Q: The target is a 2Fe-2S iron-sulfur cluster-binding protein from an unclassified Microbulbifer: MEIQVKTREGESQSIEVESGSNLMQVLSEDFDVAGTCGGSASCGTCHIYLNATWTQILGEQTEDESYMLEALADMVEVRPGSRLACQITLCEEHCGLQLELAPEV

The starting antibody Fv, numbered sequentially along each chain, is: VH: EVQLVQSGAEVKKPGESLRISCKGSGYTSDPYVIEWVRQMPGKGLEWMGDIDAESGFTNYSPSFQGHVTISADKSISTAYLQWSSLKASDTAMYYCARLAVVKGIIFYYWGQGTLVTVSS VL: DIVMTQTPLSLPVTPGEPASISCKSSQSLLLKNNGKNALTWYLQKPGQSPQLLIYWASNRFSGVPDRFSGSGSGTDFTLKISRVEAEDVGVYYCQNLKGIGKTFGQGTKLEIK

A model of the two together, with the target as the first chain:
């Protein structure tokens, strides 16, 4: 299946991904995204923005996710549509996913 | 309060171009998309496509792909629906709508509609 | 795309009586991530823009009277009006919000007979 990624440089790229993949792992292959997320520094690189369509489909931030994102707010814009890619497991329903990489911290 | 104000009614001939607009006000920082919906005279609602003005990503219904162009200018909170060549069958009411998700609540605000008449 | 099928297409009702509208989807609208059904209901009153009534299949939007209720899961959904009032006249639509194509049902025209 394909997803669409807007890079930090503003370019849009489509990438082929497999159902069941972790989104952070997928993004780490072709983009400046950490391969694992366990601390504030790792969360800073897996931070993404979703629009309303994909926020509705993928769900909003969990309480734990919101807490982690709040730690980044002094360094990068955190939006209600902010998510951590490590928290998203891809499936067939996510075909055509559109996301924007947040700035690095 | 979120408000969407659409451009005025249009009377056009087949083959002419047209761009209609949807200007928003009262937006929050919550993620949103702007959608376009067609309603032919006496008919139901048809989803045409949407745009995320922040990223520029668009989606189109297969029925409208290649026939219309959806665009936005986020600096003036305005979305556009455009035809390069109108058909008589494009005669309809066109609505824009703002879909936003805020803490588990779906907010779906509609513009007042733009009537487009394409006379043969 | 997910096809949305409404029944009935025309619904004449005596004021004070209940009304029920069915909406069926060609695919499940259940979202894996949150366990919610991505189904909305709208009312389009004569000469007006559509108004949101119900989201997530069963949640009333702010300001919607409690005589409106939504139910169902997966592929089968129902909008009920416990006691129809004259102001409820219009066309009711269900809409899929699970797919990229956010398709509508055909509409159900509710009229006072």
């Amino acid at each position: 299946m394909e997803i669409q990624v807007k890079t930090r440089e503003g370019e849009s790229q489509s990438i082929e991904v497999e159902s069941g993949s972790n989104l952070m792992q997928v993004l780490s292959e072709d983009f400046d995204v950490a391969g694992t997320c366990g601390g504030s520094a790792s969360c800073g690189t897996c931070h993404i923005y979703l629009n309303a369509t994909w926020t509705q489909i993928l769900g909003e931030q969990t309480e734990d996710e919101s807490y982690m994102l709040e730690a980044l707010a002094d360094m990068v814009e955190v939006r209600p549509g902010s998510r951590l890619a490590c928290q998203i497991t891809l499936c067939e329903e996510h075909c055509g996913l559109q996301l924007e990489l947040a700035p690095e911290v | 309060e979120v408000q969407l104000v659409q451009s005025g009614a249009e009377v056009k001939k087949p083959g002419e171009s047209l761009r209609i607009s949807c200007k928003g006000s009262g937006y929050t920082s919550d993620p949103y998309v702007i959608e376009w919906v067609r309603q032919m005279p006496g008919k139901g609602l048809e989803w045409m496509g949407d745009i995320d003005a922040e990223s520029g990503f668009t989606n189109y219904s297969p029925s409208f792909q290649g026939h219309v162009t959806i665009s936005a200018d986020k600096s003036i909170s305005t979305a556009y629906l455009q035809w390069s060549s109108l058909k008589a069958s494009d005669t309809a009411m066109y609505y824009c709508a703002r879909l936003a998700v805020v803490k588990g609540i779906i907010f779906y605000y509609w513009g007042q509609g733009t009537l487009v008449t394409v006379s043969s | 795309d997910i096809v949305m099928t409404q029944t009935p297409l025309s619904l004449p009702v005596t004021p004070g009586e209940p009304a029920s509208i069915s909406c069926k989807s060609s695919q499940s609208l259940l979202l894996k991530n949150n366990g919610k059904n991505a189904l909305t209901w709208y009312l389009q009153k004569p000469g007006q823009s559509p108004q949101l009534l119900i989201y997530w299949a069963s949640n009333r939007f702010s300001g919607v009277p409690d005589r409106f209720s939504g139910s169902g899961s997966g592929t089968d959904f129902t909008l009920k009006i416990s006691r129809v009032e004259a102001e409820d006249v219009g066309v009711y639509y269900c809409q899929n919000l699970k797919g990229i194509g956010k398709t509508f049902g055909q509409g159900t025209k509710l009229e006072i007979k």

A: Every structure and binding outcome here is a computed prediction, with no experimental measurement behind it.

Q: Heavy Phe57, in CDR-H2, rests against target Gln4, Lys6 and Gln98. How would you describe the impact of Phe57→Val on binding?

A: Strongly negative, most likely. No reliable pose emerges. Valine is probably too small to cover these target strands as the ring does.

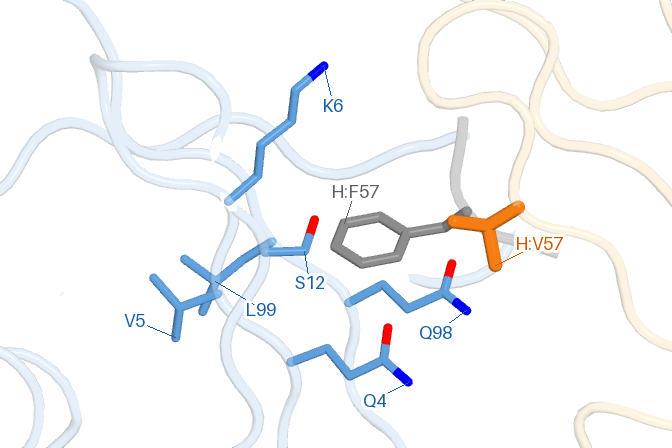
Heavy Phe57→Val near target Gln4, Lys6 and Gln98, with the old side chain gray, the new one orange and target residues blue. Each close-up shows one of several predicted models, with close polar atoms joined by dashes; the text follows the consensus of the predictions, so the two can differ.

Q: Heavy Asp52, in CDR-H2, contacts target Asn51. Is binding impaired by Asp52→Met?

A: Yes, severely, in the prediction, and the pose becomes uncertain. A short polar group may suit the asparagine's amide better than a long hydrophobic one.

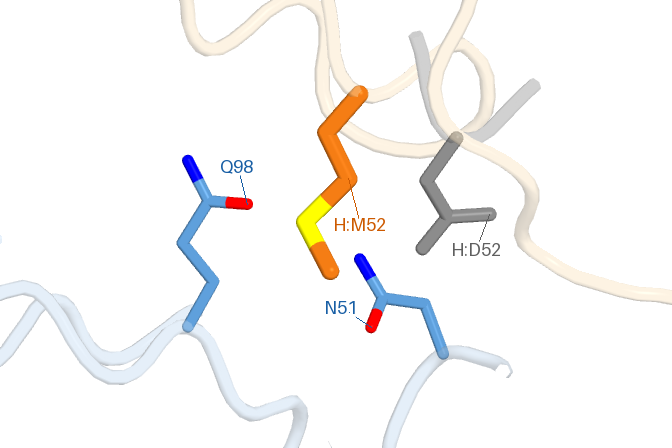
Heavy Asp52→Met near target Asn51 and Gln98.

Q: At that same contact with target Asn51, what's the verdict on heavy Asp52→Arg?

A: Unfavourable, with far weaker predicted binding and no dependable pose. Added bulk or reversed charge could be responsible.

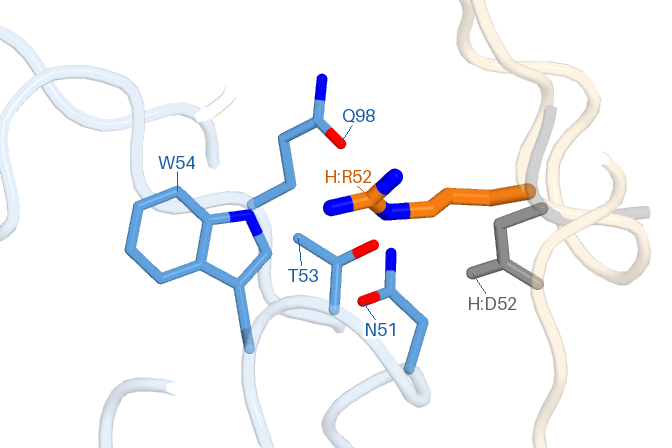
Heavy Asp52→Arg, overlaid on the earlier pose, near target Asn51, Thr53 and Trp54.

Q: Heavy Pro31 in CDR-H1 touches target Asn51, Pro80 and Gly81; light Leu31 in CDR-L1 touches target Gln56 and Ile57. If heavy Pro31→Glu + light Leu31→Tyr were made, would binding suffer?

A: Yes, it is expected to. Tyrosine keeps leucine's partners, but glutamate retains only Asn51. Despite some gains elsewhere, CDR-H3 loses its backbone hydrogen bonds to target Glu60. These losses may explain the decline, though neither mutation is isolated.

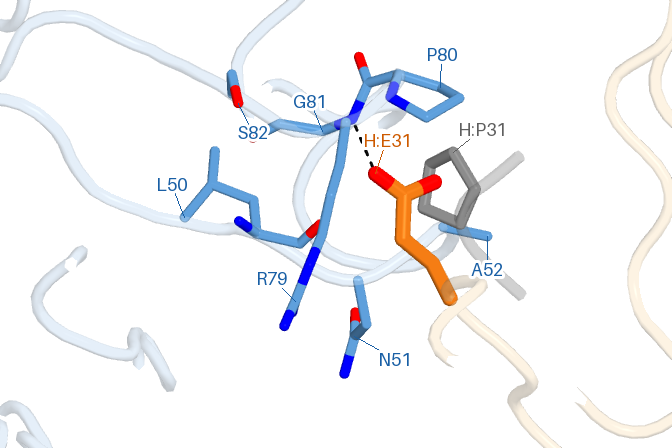
Heavy Pro31→Glu near target Asn51, Pro80 and Gly81.

Q: Heavy Asp52 meets target Asn51, while light Leu97 in CDR-L3 holds target Gln56 through packing and a backbone hydrogen bond. Claim: heavy Asp52→Arg + light Leu97→Pro binds about as well as the working design. True or false?

A: False; predicted binding is far worse, with no trustworthy pose. Arginine alone already does that, so proline's effect is unknown.

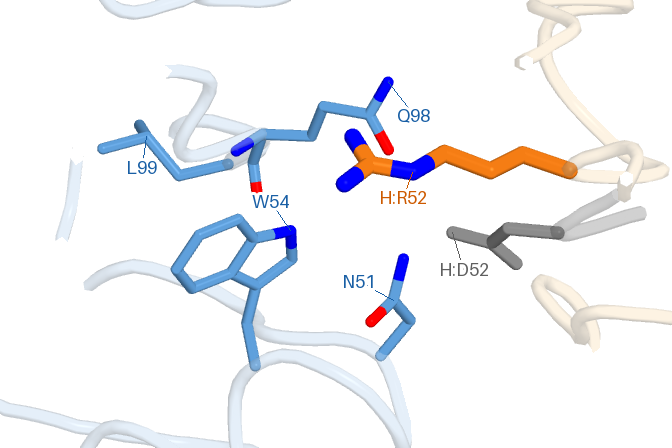
Heavy Asp52→Arg, overlaid on the earlier pose, near target Asn51, Trp54 and Gln98.

Q: Light Asn33, in CDR-L1, lies against target Leu58. How would you describe the impact of Asn33→Met?

A: Negative, most likely. Methionine keeps Leu58 and reaches target His94, but heavy-chain contacts with target Gly81 and Glu60 are lost. A long nonpolar side chain here may shift the fit.

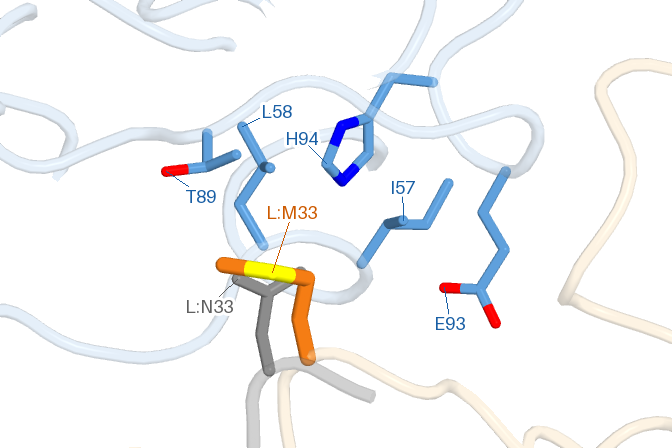
Light Asn33→Met near target Leu58 and His94.

Q: Heavy Ser55, in CDR-H2, makes a backbone hydrogen bond to target Lys6. Is binding impaired by Ser55→Glu?

A: Yes, greatly, as modelled. Glutamate keeps that bond and forms a salt bridge with target Arg79, but also sits against target Glu100. Repulsion plausibly outweighs the gain, and heavy Val101 loses some packing too.

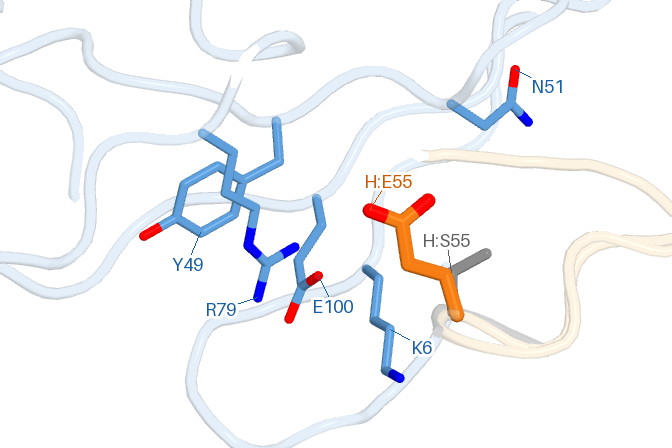
Heavy Ser55→Glu near target Lys6, Arg79 and Glu100.

Q: Heavy Phe57 covers target Gln4, Lys6 and Gln98; heavy Val102 in CDR-H3 only grazes target Glu60. What's the verdict on Phe57→Thr + Val102→His?

A: Unfavourable, with much weaker computed binding and an unresolved pose. Losing the ring could suffice, as with valine, though histidine may contribute.

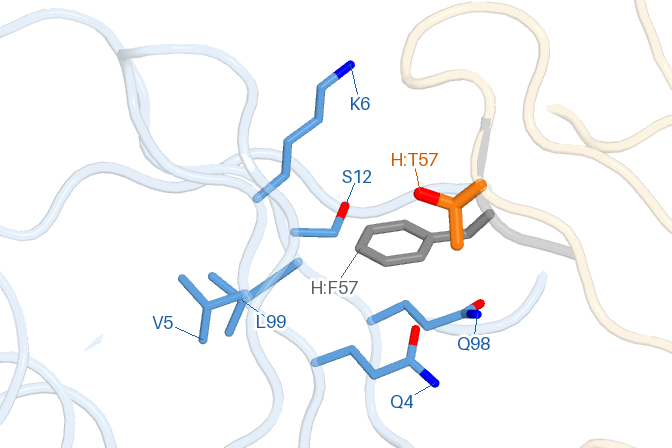
Heavy Phe57→Thr near target Gln4, Lys6 and Gln98.

Q: Light Lys32, in CDR-L1, leans on target Glu93. If Lys32→Ser were made, would binding suffer?

A: No, predicted binding would actually improve. Serine hydrogen-bonds to Glu93 through both backbone and side chain. Its short hydroxyl arm apparently fits the carboxylate better than lysine, which makes no salt bridge here. This becomes the working design.

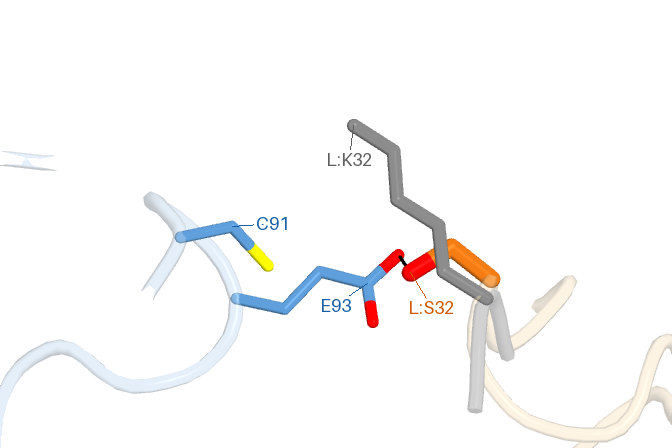
Light Lys32→Ser near target Cys91 and Glu93.

Q: Heavy Lys103 in CDR-H3 makes a backbone hydrogen bond to target Glu60; light Lys102 in CDR-L3 hydrogen-bonds to target Thr53. Claim: heavy Lys103→His + light Lys102→Leu and the working design bind about equally. True or false?

A: True, according to the prediction. Neither new residue keeps a stable contact, but gains elsewhere, including a hydrogen bond from heavy Asp52 to target Asn51, may compensate. The pair is not carried forward.

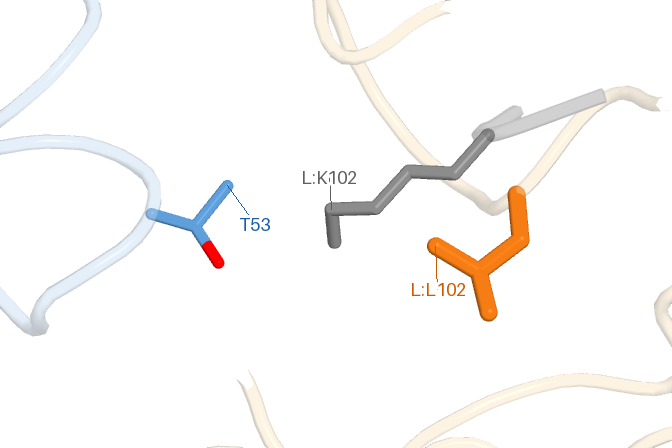
Light Lys102→Leu near target Thr53.

Q: Heavy Phe57 now spans target Gln4, Val5, Lys6, Ser12 and Gln98. How would you describe the impact of Phe57→Pro?

A: Strongly negative, most likely. Proline reaches only Gln98, and heavy Thr58 loses its backbone hydrogen bond to that residue. Proline probably both covers less surface and distorts the backbone.

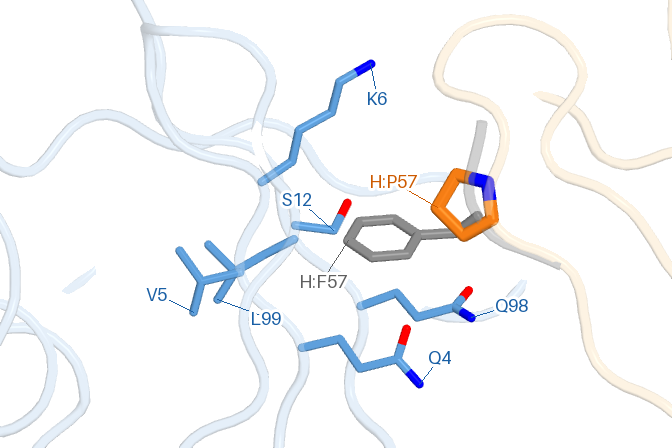
Heavy Phe57→Pro near target Gln4, Lys6 and Gln98.

Q: With heavy Asp52 on target Asn51 and heavy Phe57 across those same strands, is binding impaired by Asp52→Gln + Phe57→Leu?

A: Yes, predicted binding drops sharply, leaving no credible pose. Keeping one position polar and the other hydrophobic seems insufficient, though their effects can't be separated.

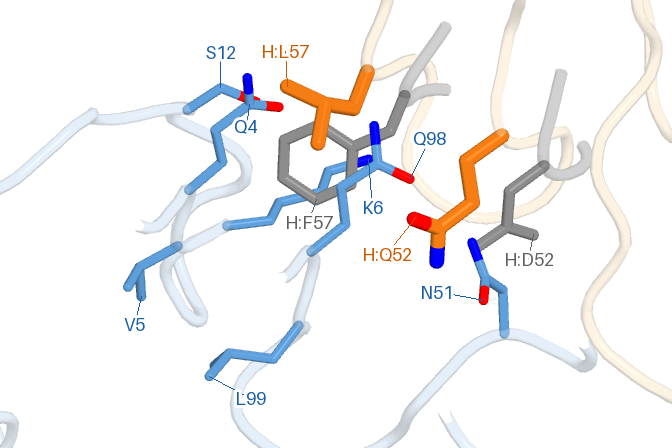
Heavy Asp52→Gln + Phe57→Leu near target Lys6, Asn51 and Gln98.

Q: In CDR-H1, heavy Asp30 just brushes target Pro80, and heavy Tyr32 skims target Asn51 and Ala52. What's the verdict on Asp30→Pro + Tyr32→His?

A: Favourable: modelled binding improves, and both join the working design. Their own contacts stay marginal, but heavy Asp52 gains a hydrogen bond to target Asn51, and heavy Val33 and Ser55 meet target Ala52 and Glu100, respectively. The benefit may be indirect, through loop shape.

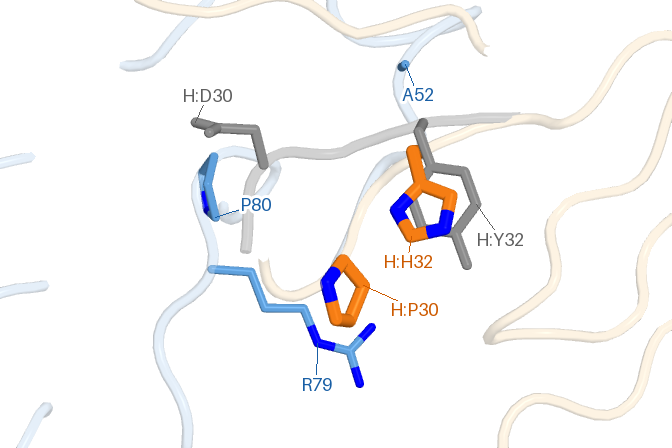
Heavy Asp30→Pro + Tyr32→His near target Ala52, Arg79 and Pro80.

Q: Light Ser32 hydrogen-bonds to target Glu93, and light Asn33 now to target Ile57's backbone. If Ser32→Ala + Asn33→Leu were made, would binding suffer?

A: Yes, it is predicted to. Both residues make backbone bonds to Glu93, and leucine nestles among target Leu58, Cys91, Glu93 and His94. That packing apparently can't replace the lost side-chain hydrogen bonds.

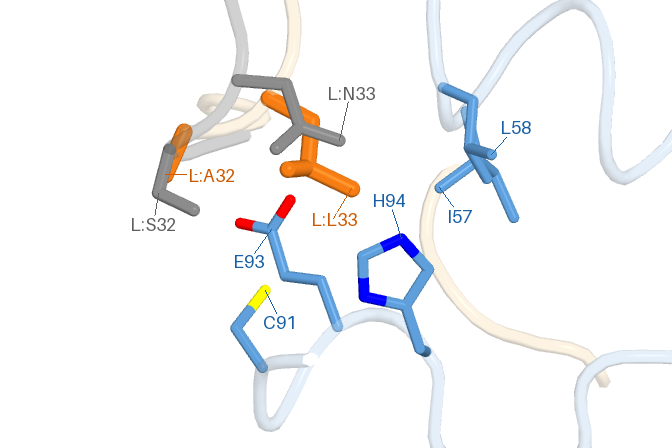
Light Ser32→Ala + Asn33→Leu near target Ile57, Glu93 and His94.

Q: Heavy Pro31 touches target Leu50, Asn51, Pro80 and Gly81; light Asn33 still bonds to target Ile57. Claim: heavy Pro31→Asp + light Asn33→Asp binds about as well as the working design. True or false?

A: False; the variant is predicted to bind better, and both mutations are kept. Heavy Asp31 pairs backbone to backbone with target Ala52, hydrogen-bonds to target Gly81's backbone and contacts target Arg79 and Pro80. Light Asp33 touches target Leu58 and hydrogen-bonds to target His94. The new bonds may outweigh its closeness to the target's negative Glu93, but neither mutation earns sole credit.

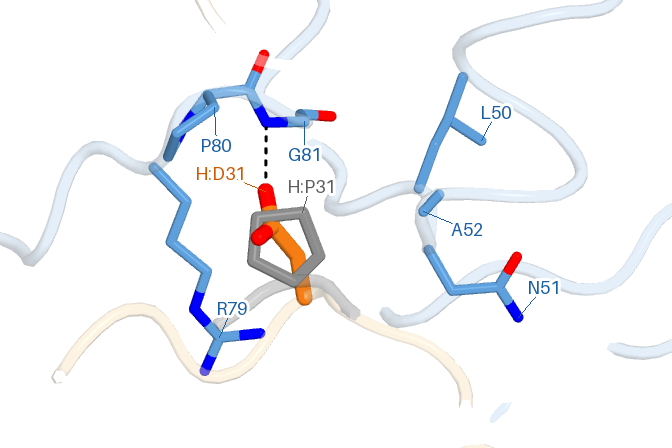
Heavy Pro31→Asp near target Ala52, Arg79, Pro80 and Gly81.

Q: In CDR-H3, heavy Val101 sits among target Ala52, Thr55, Gln56 and Glu60, and heavy Lys103's backbone bonds to Glu60. How would you describe the impact of Val101→Asn + Lys103→Asn?

A: Negative, most likely. Both asparagines make only glancing contact. Since the earlier variant replacing Lys103 holds steady, lost valine packing is the likelier cause.

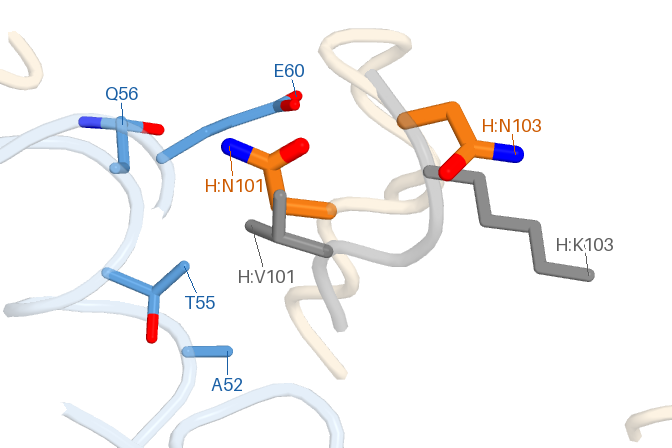
Heavy Val101→Asn + Lys103→Asn near target Ala52, Thr55, Gln56 and Glu60.

Q: Heavy Val33 in CDR-H1 contacts target Asn51; heavy Asp50 in CDR-H2 scarcely reaches target Thr53. Is binding impaired by Val33→Ser + Asp50→Leu?

A: Yes, heavily, in the prediction. The pose is too uncertain for contacts to explain why, and the working design stays.

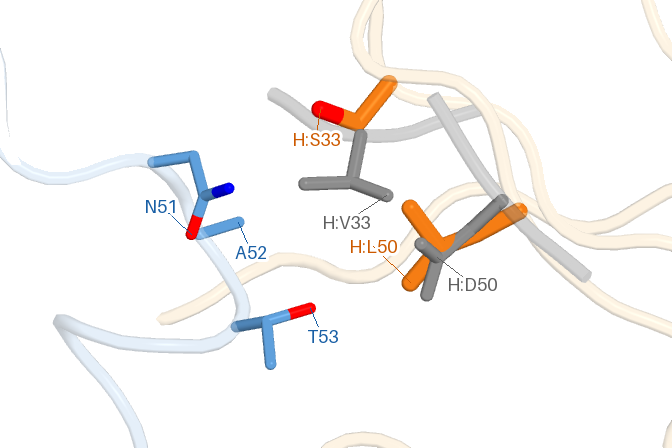
Heavy Val33→Ser + Asp50→Leu near target Asn51, Ala52 and Thr53.

Q: Which design comes out best?

A: The one carrying heavy Asp30→Pro + Pro31→Asp + Tyr32→His and light Lys32→Ser + Asn33→Asp. Its interface is confidently modelled, and its predicted binding is far better than the starting design's.

Its sequence is: VH: EVQLVQSGAEVKKPGESLRISCKGSGYTSPDHVIEWVRQMPGKGLEWMGDIDAESGFTNYSPSFQGHVTISADKSISTAYLQWSSLKASDTAMYYCARLAVVKGIIFYYWGQGTLVTVSS VL: DIVMTQTPLSLPVTPGEPASISCKSSQSLLLSDNGKNALTWYLQKPGQSPQLLIYWASNRFSGVPDRFSGSGSGTDFTLKISRVEAEDVGVYYCQNLKGIGKTFGQGTKLEIK

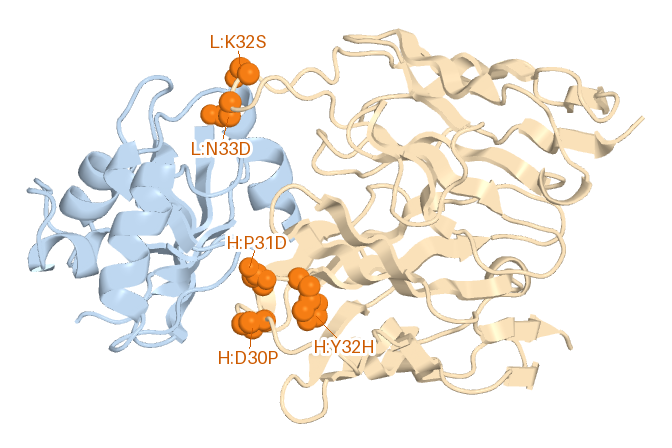
The final complex, with the target pale blue, the binder pale orange and side chains changed from the start as orange spheres.

Q: What does this target want from a binder?

A: On the heavy chain, the predictions favour a broad aromatic ring at 57 across the target's strands, a short aspartate at 52 beside target Asn51, and probably compact hydrophobic packing at 101. Heavy Pro30 and His32 help as a pair.

They also favour short hydrogen-bonding side chains: light Ser32 for target Glu93 and, tested together, heavy Asp31 for target Gly81 and light Asp33 for target His94.

They argue against shrinking heavy Phe57, lengthening heavy Asp52, placing glutamate at heavy 55 beside target Glu100, or pairing serine at heavy 33 with leucine at heavy 50. Hydrophobic replacements at light 33 also look unfavourable, even when they touch more of the target.